Client: The target is a bacterial DUF503 domain-containing protein: MLLYLELKIFIRSSHSLKDKRQVVHSIKDRLKSRYNLSVSELNSDNKWQTATLGIAYVGQDGKDMERMKRNIEENIYLNGNAEILSVKEEIL

The starting nanobody is: QVQLVETGGGLVQPGGSLRLSCTASGFAFSNNNMTWYRQAPGKQRELVAVINDAGDRTNYTDSVRGRFTISRDNTKNMVYLQMNSLKPEDTAVYYCNVAGVDSWGQGTQVTVSS

Predicted complex (target, then binder):
Amino acid sequence: MLLYLELKIFIRSSHSLKDKRQVVHSIKDRLKSRYNLSVSELNSDNKWQTATLGIAYVGQDGKDMERMKRNIEENIYLNGNAEILSVKEEIL
Amino acid sequence: QVQLVETGGGLVQPGGSLRLSCTASGFAFSNNNMTWYRQAPGKQRELVAVINDAGDRTNYTDSVRGRFTISRDNTKNMVYLQMNSLKPEDTAVYYCNVAGVDSWGQGTQVTVSS
Repeated sequence: MLLYLELKIFIRSSHSLKDKRQVVHSIKDRLKSRYNLSVSELNSDNKWQTATLGIAYVGQDGKDMERMKRNIEENIYLNGNAEILSVKEEIL
Repeated sequence: QVQLVETGGGLVQPGGSLRLSCTASGFAFSNNNMTWYRQAPGKQRELVAVINDAGDRTNYTDSVRGRFTISRDNTKNMVYLQMNSLKPEDTAVYYCNVAGVDSWGQGTQVTVSS
């Protein structure tokens, strides 16, 4: 099964586009290093405190998908100095 | 087997305080991050607060930042949520959990009502 997540994140500590790029890069690297998933920043814009991440994960079943969603959420909150504003989820 | 037991919920007036406790067993508690979630009737379960394994990094959802404090005691396998300045919007069943665990405790009901 394929889980696709589209996450809009808020980076409270960001005060410039440079700050945002550094935090987003760090989040992407940590997620890819800890989990078997694909992650990309979507829809570049001029907002310096928000970013959209697209994440793809191949999992076994619904429980595996739910565990991975929680892992991603916790990682963003604990390590990214960021929070999640919205989630769009598709199971393919 | 993993066991998670939440306590400390109750009925309080707006502006009041409660302290929630979670006792955890059946896994290596001190090696895991811990998360408080809440679920209001008719809503999805949402993250409230998270704390890392060492207890020195925390984060909160925006609606509780500055009002709630997560802490842990690795010698007792406990995680806590100090809730101050409670609002009716905080009314929910509160759960502690860890991301890799599929089982949930019964939760503890928090009701904030004038």

How does it sit?

Consultant: All structures and binding effects here are computed predictions, with no experimental measurements behind them. Numbering runs sequentially along each chain.

The binder lies against a largely helical patch. Its N33, L47, V50 and N52 cover target Y77 and L78, while its T35 and Y37 hydrogen-bond to target E74. Binder N59 bonds to the target backbone, and CDR3 meets target R67, R70 and N71. This design is our reference until a variant improves on it.

Client: What does T58A do in CDR2?

Consultant: The modelled interface holds steady. Threonine only grazes target L78 and alanine makes no lasting contact, so little seems to be at stake.

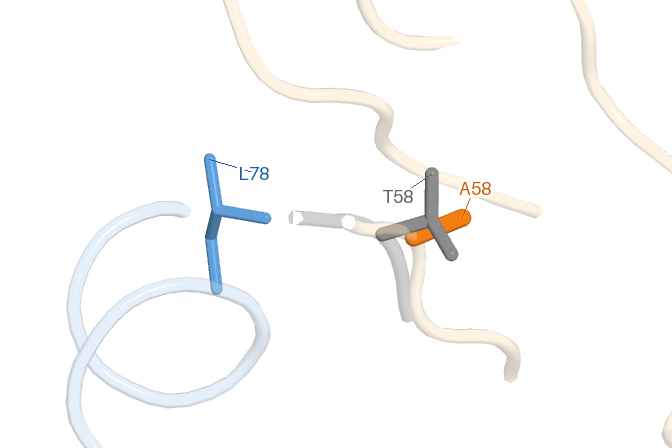
T58A near target L78, with the old side chain gray, the new one orange and target residues blue. These views use one predicted model apiece and draw its polar contacts as dashes; the description keeps to bonds found in a majority of the models.

Client: And A99G/D102T in CDR3?

Consultant: There is no real difference. Glycine gives up alanine's packing on target R70 and N71. Threonine loses aspartate's salt bridge to target R67, but rests against that arginine and K63, which may compensate.

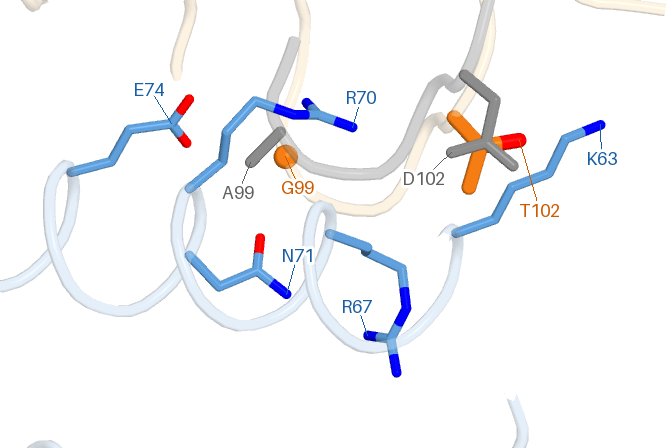
A99G/D102T with target K63, R67, R70, N71 and E74.

Client: What about T35D/A99Y?

Consultant: The modelled interface deteriorates sharply, leaving no reliable pose. Aspartate puts a negative charge where threonine bonds to target E74, and tyrosine adds bulk near target R70 and N71. Either could be responsible.

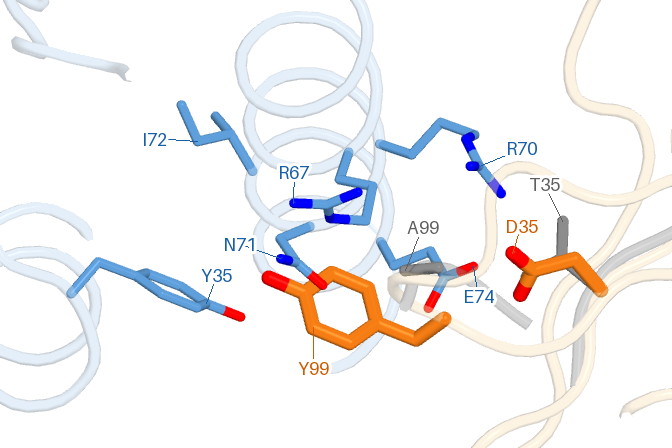
T35D/A99Y overlaid on the earlier design's pose, with target Y35, R67, R70, N71 and E74.

Client: How does R57Y fare in CDR2?

Consultant: It comes out about level. Arginine's hydrogen bond to the target L78 backbone gives way to packing on L78 and bonds to the G80 and N81 backbone. Binder N52 loses its L78 contact, so this looks like an even trade.

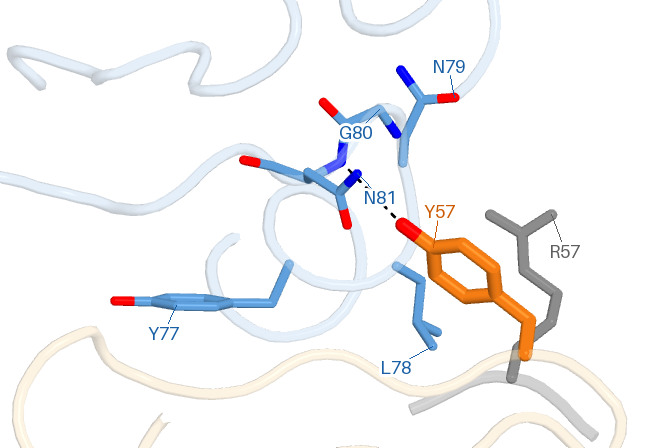
R57Y beside target residues Y77 through N81.

Client: And N97L in CDR3?

Consultant: The modelled interface is essentially unchanged. Leucine leans on target R70, which asparagine only brushes, but binder A99 loses its packing on target N71.

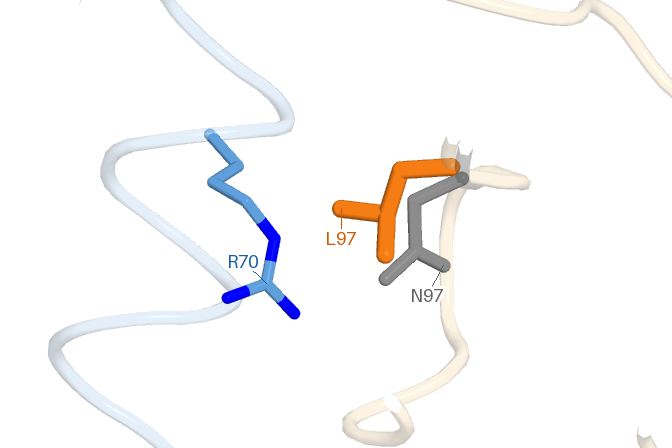
N97L next to target R70.

Client: What happens with T35H in CDR1?

Consultant: A large deterioration follows, and the binder cannot be placed with confidence. Histidine's ring may be too big for the spot where threonine bonds to target E74.

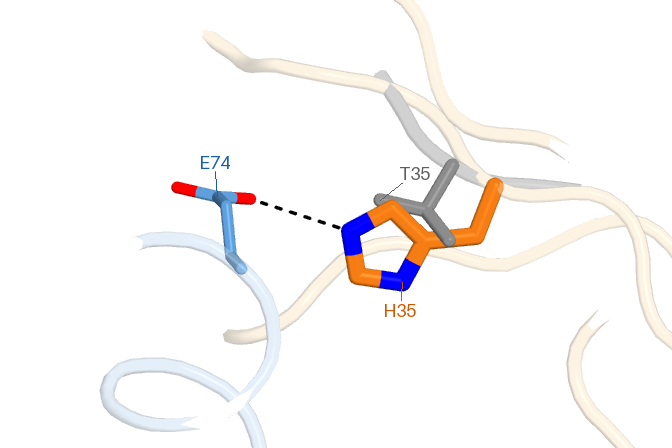
T35H and target E74.

Client: What about N52D/N59V in CDR2?

Consultant: The modelled interface deteriorates badly, with no trustworthy pose. Aspartate brings charge to a contact with hydrophobic target L78, while valine cannot make asparagine's side-chain bonds to the target Y77 and A82 backbone. Their effects cannot be separated.

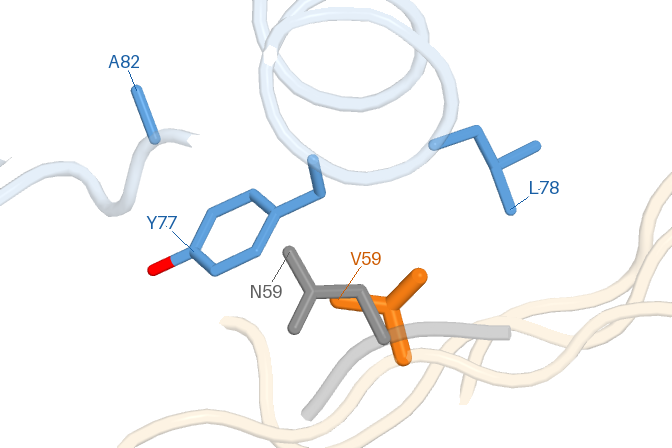
N59V with target Y77, L78 and A82.

Client: And N59G?

Consultant: Overall, little changes. The bonds to the target backbone disappear, as does the salt bridge from binder R65 to target E83, and glycine only skims target Y77 and L78. The contacts don't explain why this is tolerated.

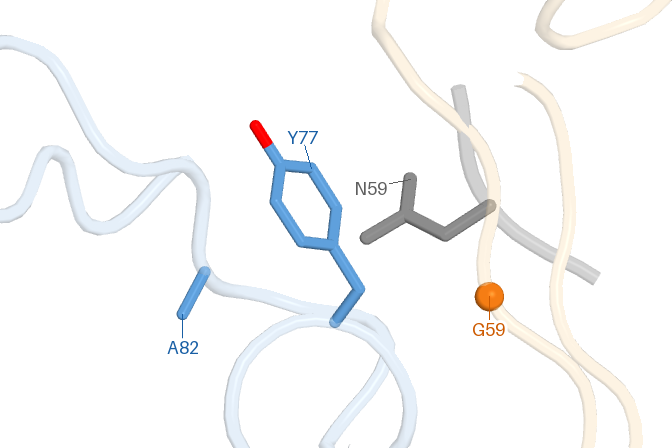
N59G beside target Y77 and A82.

Client: What does N59Y do?

Consultant: The modelled interface deteriorates, and the pose becomes uncertain. Since glycine is tolerated, crowding near target Y77 and A82 seems a likelier cause than the loss of asparagine's bonds.

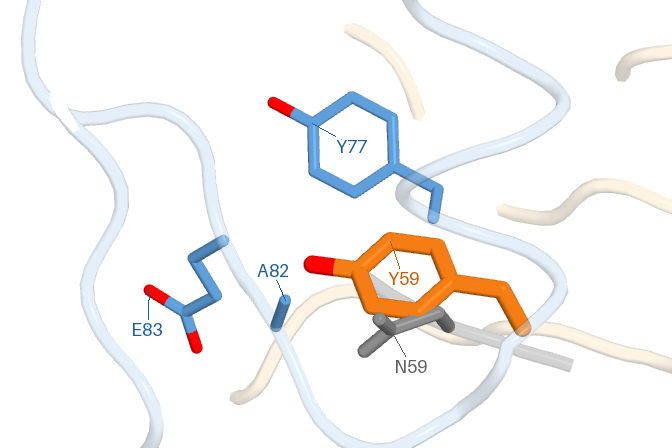
N59Y with target Y77, A82 and E83.

Client: How about I51A/N97R?

Consultant: The modelled interface improves, making this the reference. CDR2 position 51 only grazes target L78 with either residue. Arginine at 97 goes well beyond asparagine's light touch, packing on target R70 and E74, hydrogen-bonding to N71 and forming a salt bridge with E74. Binder A99 and V101 lose their holds on target N71 and R70, respectively. The new charge pair plausibly helps, though both changes arrive together.

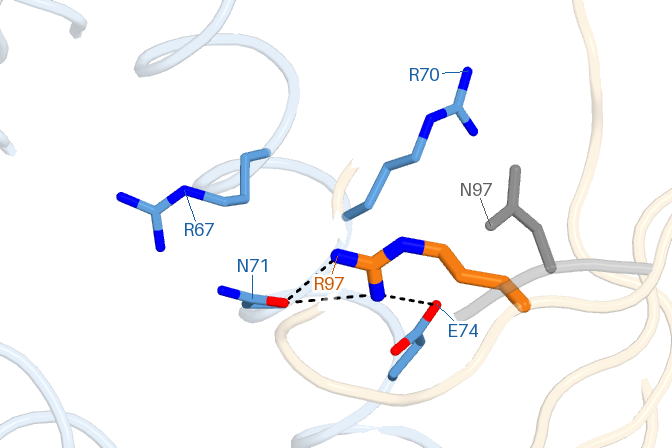
N97R among target R67, R70, N71 and E74.

Client: From there, what does V50M/R57K do in CDR2?

Consultant: It causes a steep deterioration, with no dependable pose. Methionine may fit poorly where compact valine meets target Y77 and L78. Lysine may also miss the bond that arginine now makes to target N79.

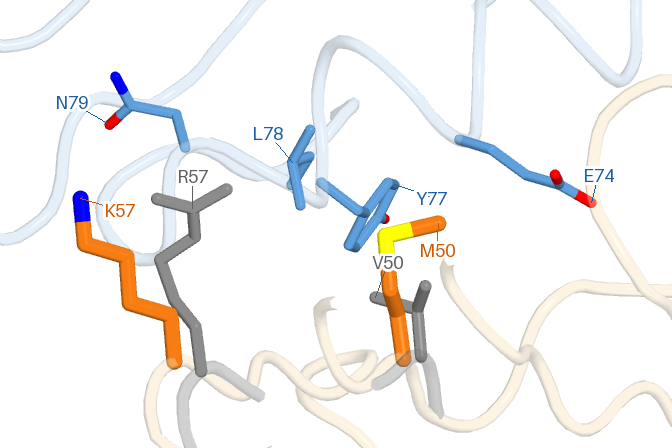
V50M/R57K with target E74, Y77, L78 and N79.

Client: And R97N/G100S?

Consultant: The modelled interface stays about even. Asparagine loses the links to target E74 and N71, while serine, like glycine, only brushes target R67 and N71. Binder A99 and V101 recover their earlier contacts, which may compensate. Arginine is therefore not indispensable here, although the reference keeps it.

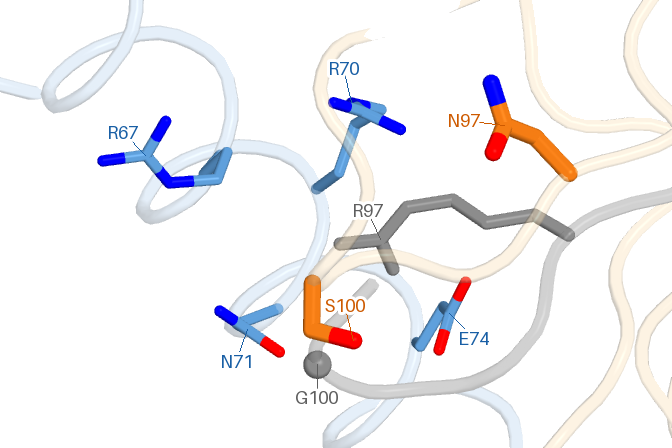
R97N/G100S near target R67, R70, N71 and E74.

Client: What comes of N59L?

Consultant: The modelled interface deteriorates severely, and no convincing pose emerges. Leucine cannot reproduce asparagine's bonds to the target Y77 and A82 backbone. Unlike glycine, it may also press a greasy side chain against those polar groups.

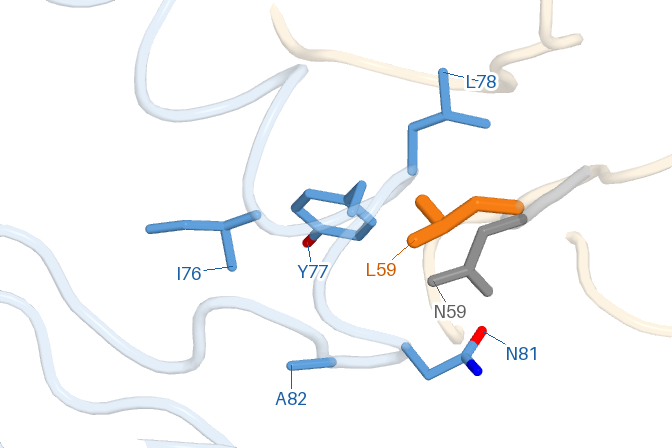
N59L overlaid on the earlier design's pose, with target I76, Y77, L78, N81 and A82.

Client: What about N33A in CDR1?

Consultant: That brings a clear deterioration. Asparagine rests on target L78, whereas the shorter alanine scarcely reaches it. Even a polar side chain can apparently supply useful packing.

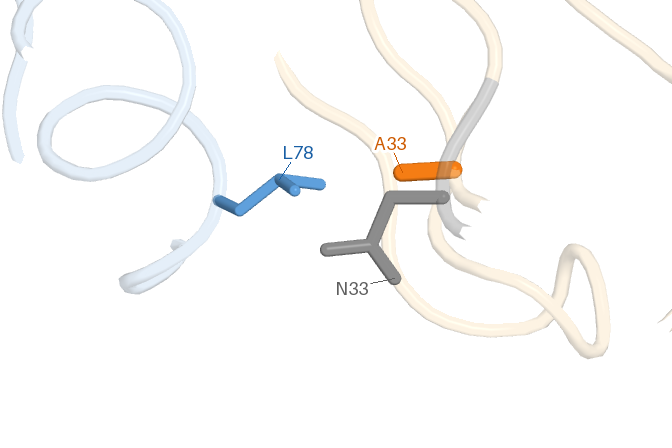
N33A beside target L78.

Client: And V50I/R97Q?

Consultant: The modelled interface deteriorates. Isoleucine keeps valine's packing on target Y77 and L78 and also reaches E74. Glutamine stays against target R70 but loses arginine's links to E74 and N71, while binder V101 regains its backbone bond to R70. The preceding arginine replacement, R97N/G100S, is tolerated, so crowding at 50 may contribute, but neither change is isolated.

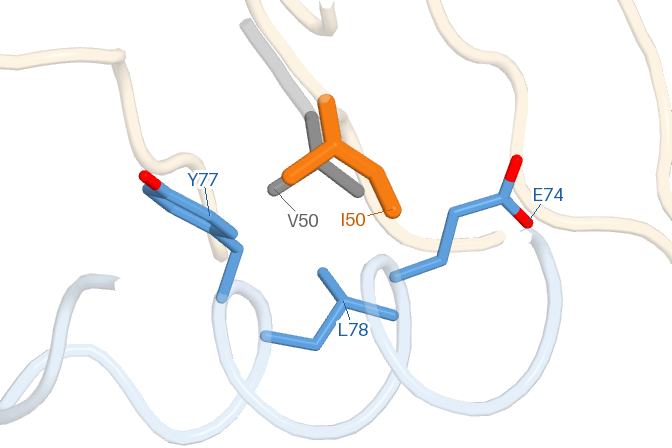
V50I with target E74, Y77 and L78.

Client: How does N59M/D102E turn out?

Consultant: The deterioration is large, and the pose is unreliable. Glutamate lengthens the acidic side chain resting on target R67, and methionine removes asparagine's bonds to the target backbone. The other hydrophobic replacements at 59 make methionine the likelier suspect.

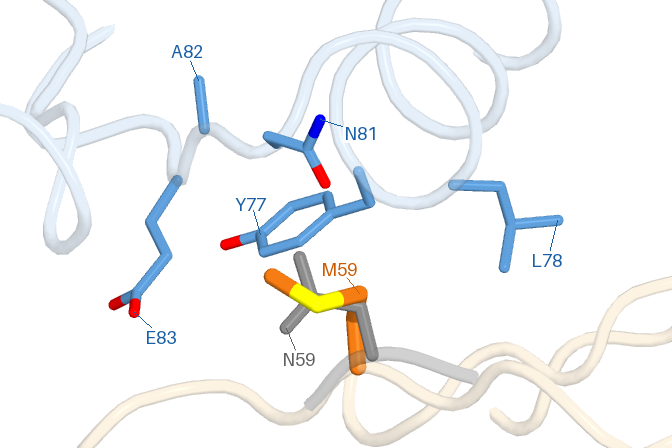
N59M with target Y77, L78, N81, A82 and E83.

Client: What does A99Q do?

Consultant: It improves the modelled interface and becomes the reference. Alanine here only grazes target E74, but glutamine's longer amide hydrogen-bonds to both E74 and R34. An amide can donate and accept, which probably suits these oppositely charged partners. Binder G100 also gains a backbone bond to target N71, though binder N52 leaves target L78.

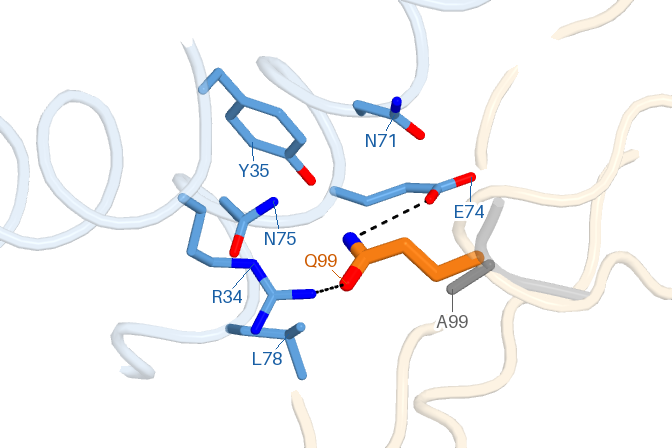
A99Q among target R34, Y35, N71, E74, N75 and L78.

Client: And G100D?

Consultant: The modelled interface improves, and this change is carried forward. Aspartate preserves glycine's backbone bond to target N71. It adds a salt bridge with target R34, hydrogen bonds to target Y35 and N71, and packing on that tyrosine. A short acid seems well matched to this basic, polar corner.

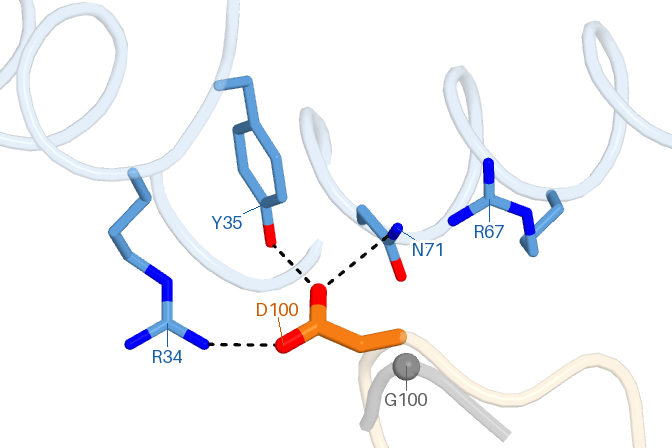
G100D with target R34, Y35, R67 and N71.

Client: Which design is best overall?

Consultant: The one carrying I51A/N97R/A99Q/G100D, whose modelled interface is confidently placed and greatly improved over the start: QVQLVETGGGLVQPGGSLRLSCTASGFAFSNNNMTWYRQAPGKQRELVAVANDAGDRTNYTDSVRGRFTISRDNTKNMVYLQMNSLKPEDTAVYYCRVQDVDSWGQGTQVTVSS

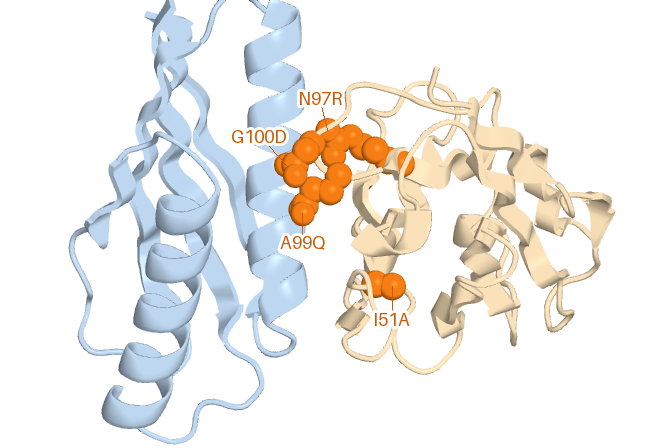
The final complex, with the target pale blue, the binder pale orange and side chains that differ from the start as orange spheres.

Client: So what does this target want from a binder?

Consultant: The predictions favor polar CDR3 side chains that complement the target's charges: glutamine at binder 99 between target R34 and E74, and aspartate at 100 facing R34, Y35 and N71. Arginine at 97 also pairs with target E74, though its individual benefit is less certain.

They favor keeping binder N33, L47 and V50 over the target's Y77/L78 patch, binder T35 and Y37 against target E74, and binder N59 against the target backbone. Binder positions 57, 58 and 102 look more forgiving.

Avoid histidine at binder 35, alanine at 33, and bulky or hydrophobic residues at 59. Aspartate at 35 and larger residues at 50 are also suspect, though they appear only alongside other changes.